The target is a cell wall-binding repeat-containing protein from Citroniella saccharovorans.

Target sequence: MAGEDRFETAVKIAKEKFAGRESIFLANGHVFADALVISPVAGLLDMPILLTNADTAPKSLTEYIEEENIKAITAVGGQRMVSDKVLEELTK

Starting nanobody, numbered sequentially along the chain: QVQLVESGGGLVQAGASLRLSCAASGSIFDDPYNRLGWYRQAPGKQRELVAAILLIAGGTNYADSVKGRFTISRDRAKNMVYLQMNSLKPEDTAVYYCNFRRIVGRTLEISWGQGTQVTVSS

Backbone model:
């Protein structure tokens, strides 16, 4: 489940382990491994971590946000990791 | 978090017009990325975007199925957004939801209203 489908893997884990959560973290999918999304840290925070490209939101992420009625999405890292363009794209 | 209240729904005949209103509890015109959209959900279907507006810039977009019939507009003084729905068709029957999105720091906040029913009879 590495490489290009890591975004879908994060969504699958979020749906399976964090059903009903309304808040998510958004992290760079090219710097962070899939293991981060199932890490003890995610479990301790009781919030799923979803993955994105630095400048572009993957389709699986946008679908997840709508399907799960997400109300807050917080980008982790600086602009180089998750640019404001991703958050702007998600406002559309 | 901003609270949204929709109004203006009802039962009308095909070809009629309705105007939906979305009232917001706090200022929605305070950031250039603030966006308000109207979504609709018919029974057994997924919720779909109908129309959206960037509240400061004024840029709009519409679903293909409503272009030319629906117009989204804003009233900054009243802190309100409207959806004018003309030439209504039975397939426009749905619950209509107001949705507000804004970026605060590094967080995208999303607010939904409770919905207003629009029913178009043939």

All structures and outcomes described here are model predictions, and none comes from an experiment.

What happens when the binder takes R106K/I110Y, both in CDR3? The result is a large predicted loss, so the starting design remains the parent sequence, the best so far and the base for the next step. R106 forms a salt bridge with target D84 and hydrogen bonds to the backbone of G77, G78 and V82. I110 rests against target K71 and pairs with it through the main chain. The variant has no reliable modelled pose, and this step cannot separate the two mutations.

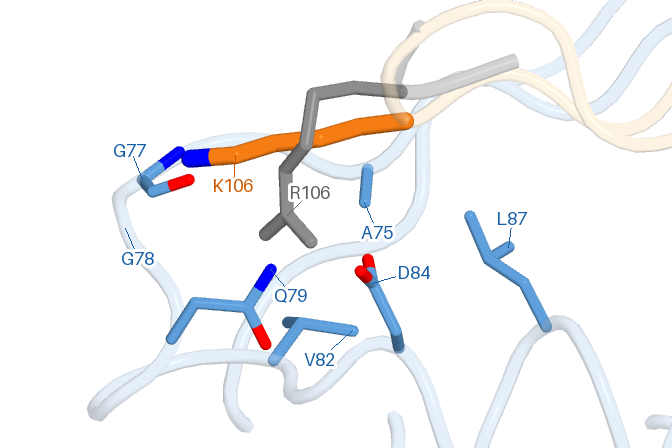
R106K overlaid on the earlier pose near target A75, G77, G78, V82 and D84, with the old side chain gray, the new one orange and target residues blue. Throughout, dashed lines are the polar contacts of just the one model drawn; some don't hold up in repeat predictions, and the text doesn't count them.

How does P32K, in the binder's CDR1, fare? It is predicted to strengthen binding and joins the parent sequence. Neither proline nor lysine keeps a steady contact with the target, so the contacts do not explain the gain. Removing proline may let the loop settle differently, or the added positive charge may suit the acidic residues around the site.

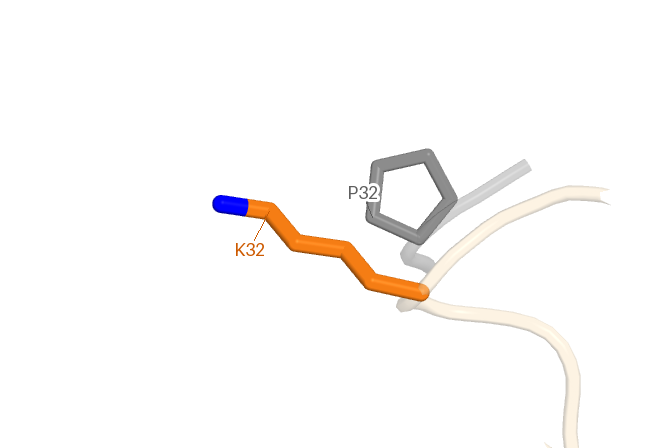
P32K, with no target residue near enough to draw.

What does R101G do in CDR3? The calculation strongly disfavors it, and R101 stays. This arginine forms a salt bridge with target E66, donates a hydrogen bond to the backbone of L90 and lies against T91, linking two helices of the target. Glycine has no side chain to do any of this and also makes the backbone more flexible. With it, the model cannot place the binder with confidence.

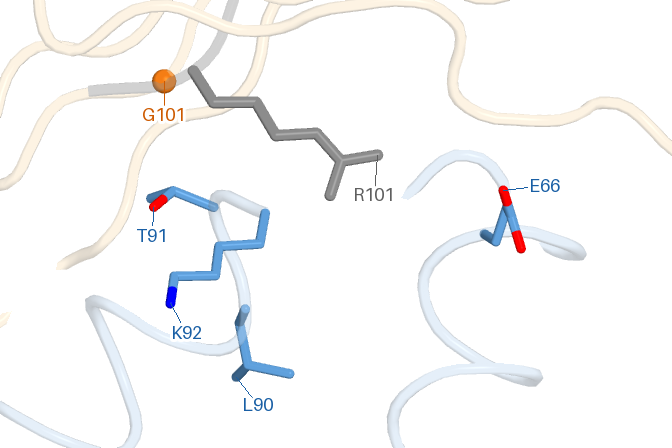
R101G beside target E66, L90, T91 and K92.

What comes of pairing D30G in CDR1 with L108T in CDR3? This step is a predicted gain, and both mutations are carried forward. Position 30 has no lasting target contact before or after. T108 keeps leucine's main-chain pairing with target I73 and its packing against I73 and L90, while adding a hydrogen bond to the backbone of L87.

Nearby, binder R101 gains a hydrogen bond to the backbone of target K92 as binder R35 loses one, and binder T107 settles against target A72. The threonine hydroxyl is a plausible contributor, but this step alone cannot assign the credit.

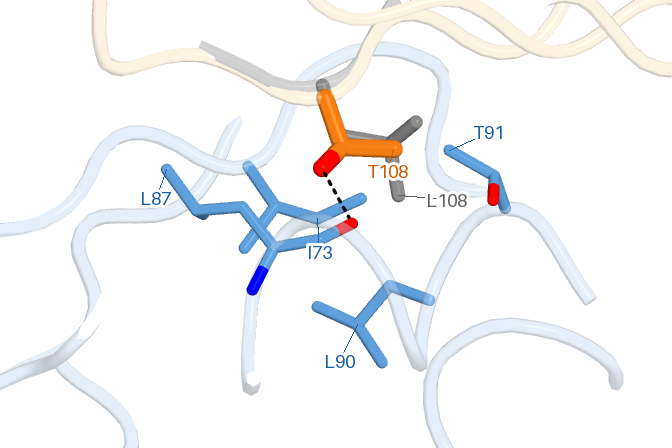
L108T among target I73, L87, L90 and T91.

How does the binder respond to R101W? It is predicted to bind far more weakly, and the parent sequence is unchanged. Arginine here bridges to target E66 and hydrogen bonds to the backbone of L90 and K92, whereas the tryptophan variant yields no dependable pose. Since a very large side chain fares as poorly as glycine, the position probably needs arginine's charge and flexible reach more than bulk.

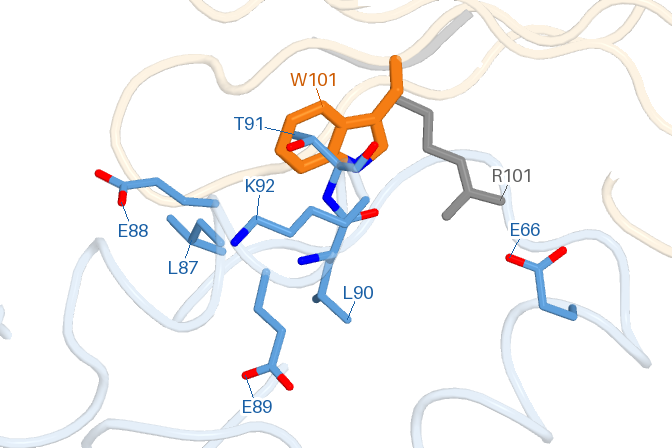
R101W overlaid on the earlier pose near target E66, L90, T91 and K92.

What is the effect of R106K by itself? It is predicted to weaken binding sharply and is dropped. In the parent sequence, R106 pairs with the main chain of target A75, bonds to the backbone of G77, G78 and V82, bridges to D84 and leans on L87. Lysine keeps the charge, yet the model finds no convincing pose. The likely difference is arginine's broad, flat guanidinium group, which can reach acceptors spread more widely than lysine's amine can.

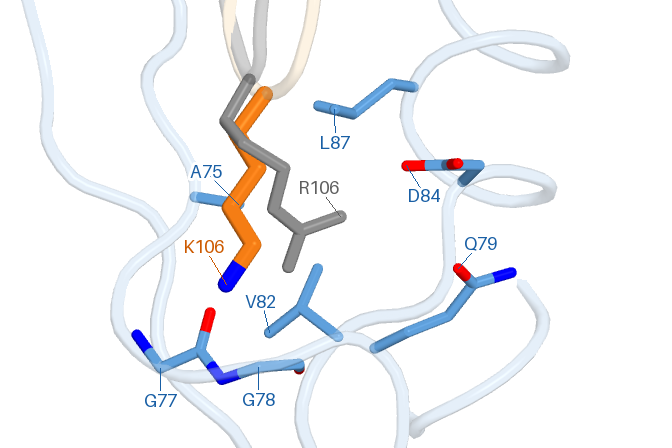
R106K overlaid on the earlier pose near target G77, G78, V82, D84 and L87.

What does L54R change in CDR2? The calculation favors it, and it enters the parent sequence. Leucine has no consistent contact with the target, while arginine reaches T91, hydrogen bonding to it and lying against it. A longer side chain with a polar tip appears to extend the interface at the end of the target's last helix.

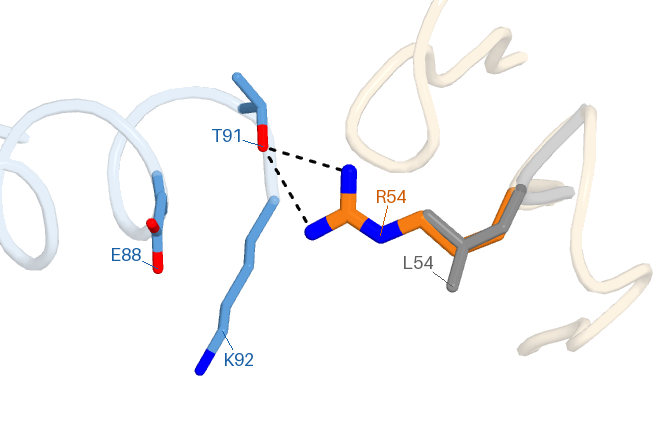
L54R near target E88, T91 and K92.

Does V104I, in CDR3, make a difference? Predicted binding is essentially unchanged, so V104 is kept. Neither side chain engages the target steadily, which leaves the extra carbon with little to do. Elsewhere, binder R47 gains a hydrogen bond to the backbone of target E66 and binder R101 loses its bond to K92, with no clear net effect.

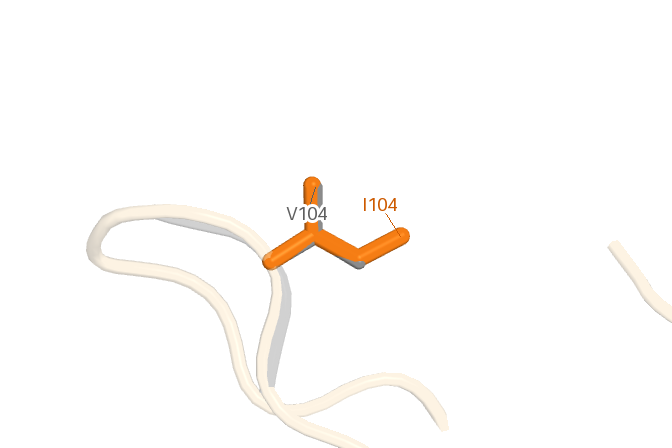
V104I, with no target residue within drawing range.

And R102H, also in CDR3? The calculation is indifferent, and the parent sequence keeps R102. Arginine and histidine both only graze target T91, and a new contact between binder T107 and target T74 brings no evident benefit. Unlike its neighbor R101, this arginine seems to contribute little to the interface.

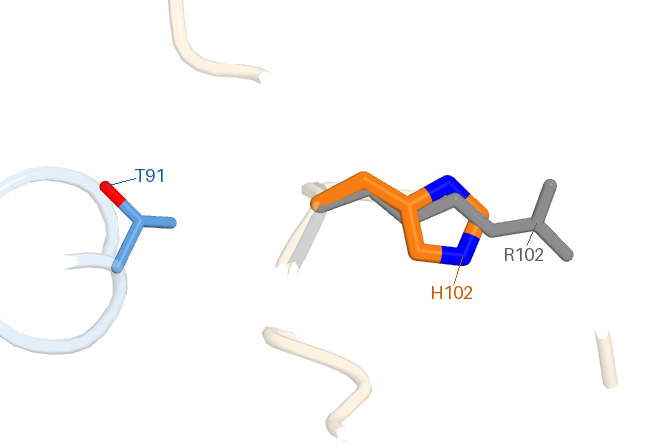
R102H next to target T91.

What about I56R in CDR2? It comes out about level with the parent sequence and is not adopted. Neither isoleucine nor arginine finds a regular partner on the target. Compared with L54R, this suggests that adding positive charge to CDR2 is not enough, and that the side chain also needs something within reach.

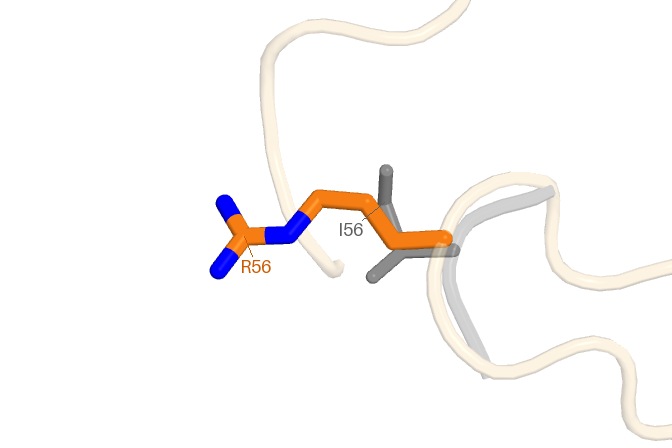
I56R, with no target residue close enough to show.

Where does R54K/T107I leave the binder? The pair is strongly disfavored by the calculation, and neither mutation is retained. K54 still hydrogen bonds to target T91 but no longer lies against it. I107 trades threonine's hydrogen bond to target T74 for a nonpolar contact with that residue, and loses touch with A72. Isoleucine branches like threonine but lacks its hydroxyl, which may matter here, although either mutation could be behind the loss.

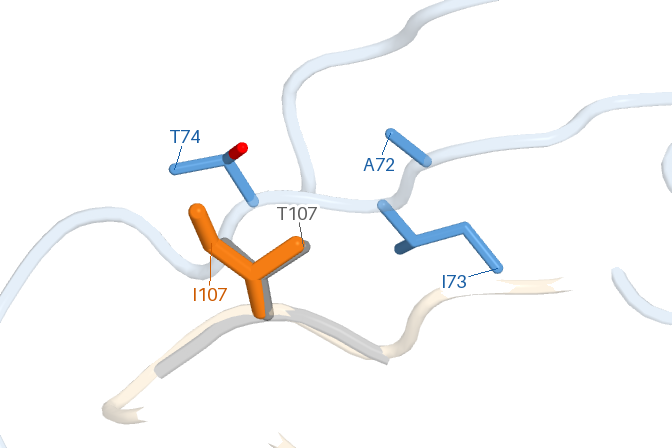
T107I alongside target A72, I73 and T74.

What follows from I110V? The predicted loss is large, so I110 remains. Isoleucine pairs with the main chain of target K71 and nestles against K71 and I73. Valine is only one carbon smaller and has the same backbone groups, yet the variant's pose is uncertain. That carbon may be needed for a snug hydrophobic fit, though the contacts do not fully explain so large an effect.

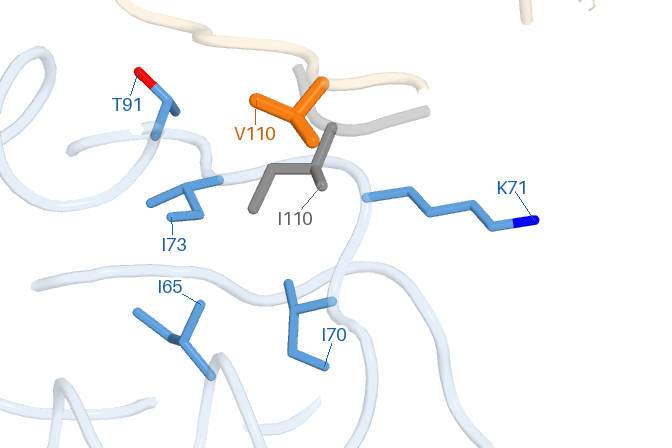
I110V near target I65, I70, K71 and I73.

How does the combination Y33Q/R101Y turn out? It is predicted to bind much more weakly and is set aside. Y33, in CDR1, hydrogen bonds to target E88 and rests against it, while R101 ties together target E66, L90, T91 and K92. No trustworthy pose emerges once both are replaced. Losing R101 could be sufficient, given the glycine and tryptophan results, so the cost of Y33Q remains unknown.

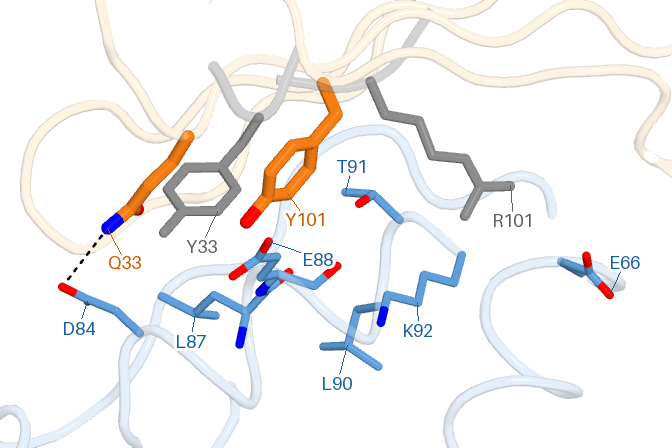
R101Y and Y33Q near target E66, E88, L90, T91 and K92.

What does the model make of T107E? It gives a clear predicted loss, and threonine stays. Glutamate still touches target A72 but does not keep the hydrogen bond to T74. Binder R101 also loses its bond to target K92, and binder I110 its contact with I73. Polarity alone seems insufficient: a short side chain with a well-placed hydroxyl probably suits this strand better than a longer, charged one.

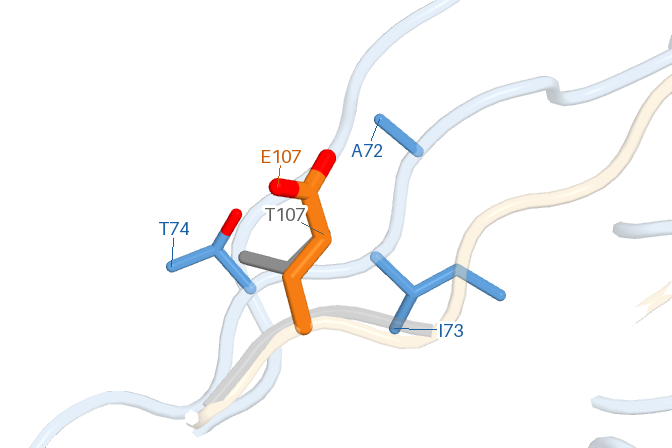
T107E against target A72, I73 and T74.

What if T108L restores the original leucine? This is predicted to weaken binding, so T108 is retained. Leucine preserves the pairing with target I73 and the packing against I73 and L90, but its side chain cannot hydrogen bond to the backbone of L87. Binder R101, T107 and I110 lose their contacts with target K92, A72 and I73, respectively. New contacts from binder R35 to target T91 and from binder Y39 to target E66 apparently do not compensate.

Because G30 is still present, this step isolates position 108 and supports a benefit from threonine itself. It does not show whether D30G helps.

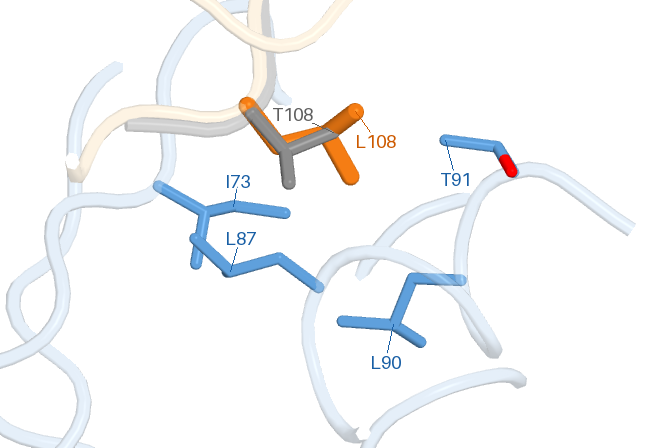
T108L among target I73, L87, L90 and T91.

How is R106Q received? The calculation disfavors it heavily, and R106 stays in place. The main-chain pairing with target A75 survives, but the bonds to G77, G78 and V82, the salt bridge with D84 and the contact with L87 all disappear. Binder Y33 and I103 also let go of target E88. Lysine offers charge and glutamine offers a flat hydrogen-bonding group, but this site seems to need both, along with arginine's length.

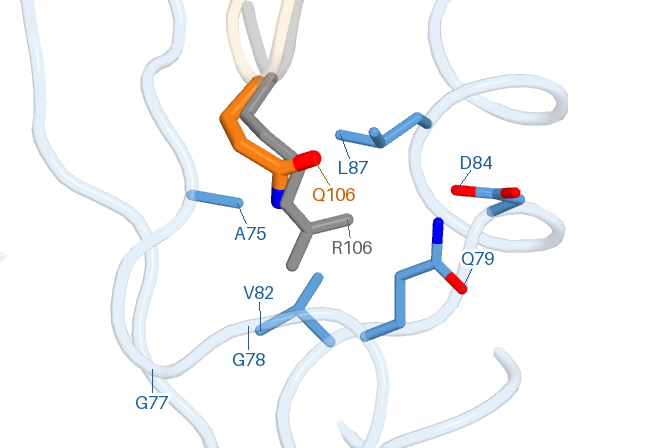
R106Q near target A75, G77, G78, V82, D84 and L87.

What results from I103F/G105N in CDR3? Together they are predicted to weaken binding greatly, and the parent sequence stands. I103 lies along the target helix against L87, E88 and T91, whereas phenylalanine contacts D84 and L87 and leaves E88 and T91. G105 brushes target L87, but asparagine makes no steady contact. Binder T107 also loses target A72, while binder R47 gains a bond to the E66 backbone. The ring may fit the helix poorly, or the loop may need glycine's flexibility, and this step cannot tell which.

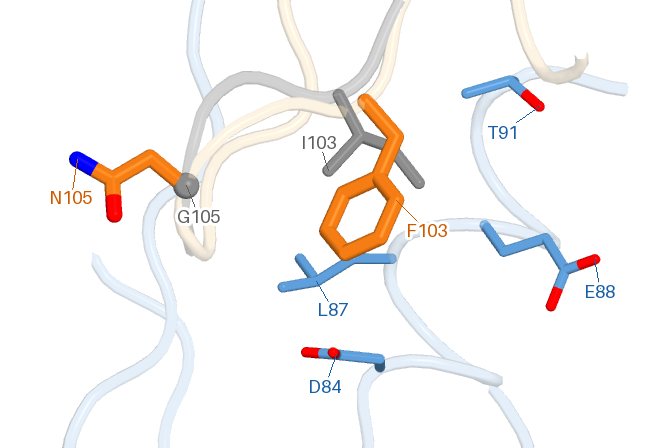
I103F and G105N beside target D84, L87, E88 and T91.

What does T107W bring? A large predicted loss, so it is not carried forward. Tryptophan leans on target T74 but gives up the hydrogen bond to it and the contact with A72. Next door, binder T108 loses its hold on target L87 and L90, and binder R101 loses its bond to K92. The bulky ring probably unsettles this stretch of CDR3. All the replacements tried at position 107 lose the T74 hydrogen bond, which points to a role for threonine's hydroxyl.

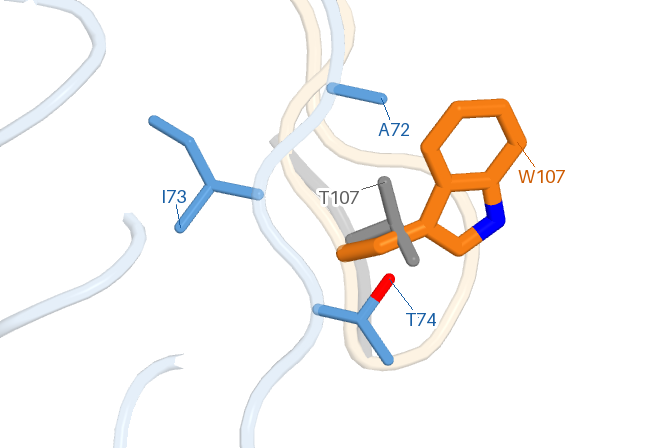
T107W alongside target A72, I73 and T74.

What happens with I110G? The variant is predicted to bind far more weakly, and isoleucine is kept. Glycine removes the side chain that sits against target K71 and I73, and no well-defined pose remains. It could in principle still form the main-chain bond to K71, so, as with valine, the result suggests that this pairing depends on support from the side chain.

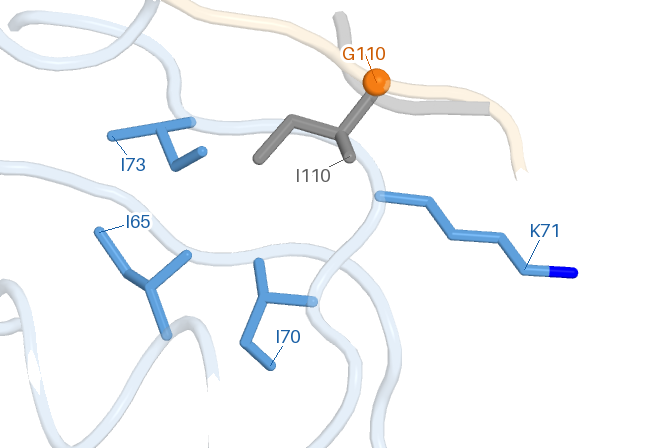
I110G overlaid on the earlier pose near target I65, I70, K71 and I73.

The best design overall carries D30G/P32K/L54R/L108T. It is predicted to bind much more tightly than the starting nanobody, and its modelled interface is confident.

Final sequence: QVQLVESGGGLVQAGASLRLSCAASGSIFGDKYNRLGWYRQAPGKQRELVAAIRLIAGGTNYADSVKGRFTISRDRAKNMVYLQMNSLKPEDTAVYYCNFRRIVGRTTEISWGQGTQVTVSS

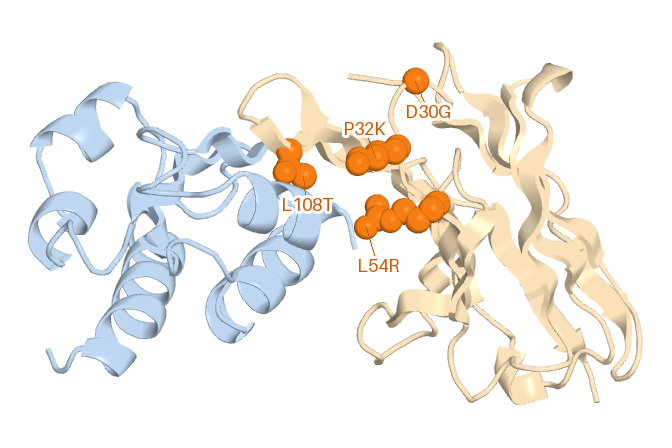
The whole final complex, with the target pale blue, the binder pale orange and the side chains that differ from the start as orange spheres.

For this target, the predictions favor a CDR3 that runs along the edge of a strand, with binder positions 106, 108 and 110 pairing through the main chain with target A75, I73 and K71. Arginines anchor it on either side: R106 engages target D84 and the backbone of G77, G78 and V82, while R101 engages E66 and the backbone of L90 and K92. Between and beside them, the calculation prefers small hydroxyl-bearing side chains at 107 and 108, where threonines bond to target T74 and the L87 backbone, and isoleucine at 110 against K71 and I73.

Along the target helix, arginine at binder position 54 is favored for its reach to T91. Binder I103 and Y33 also cover this helix and are sensible to keep, although each is changed only alongside another mutation. K32 is favored without a direct contact, and the value of G30 is unresolved. Positions 56, 102 and 104 tolerate the mutations tried but gain nothing from them.

The predictions argue against replacing either anchoring arginine, even with lysine at 106, against putting a bulky or acidic side chain at 107, and against shortening the side chain at 110.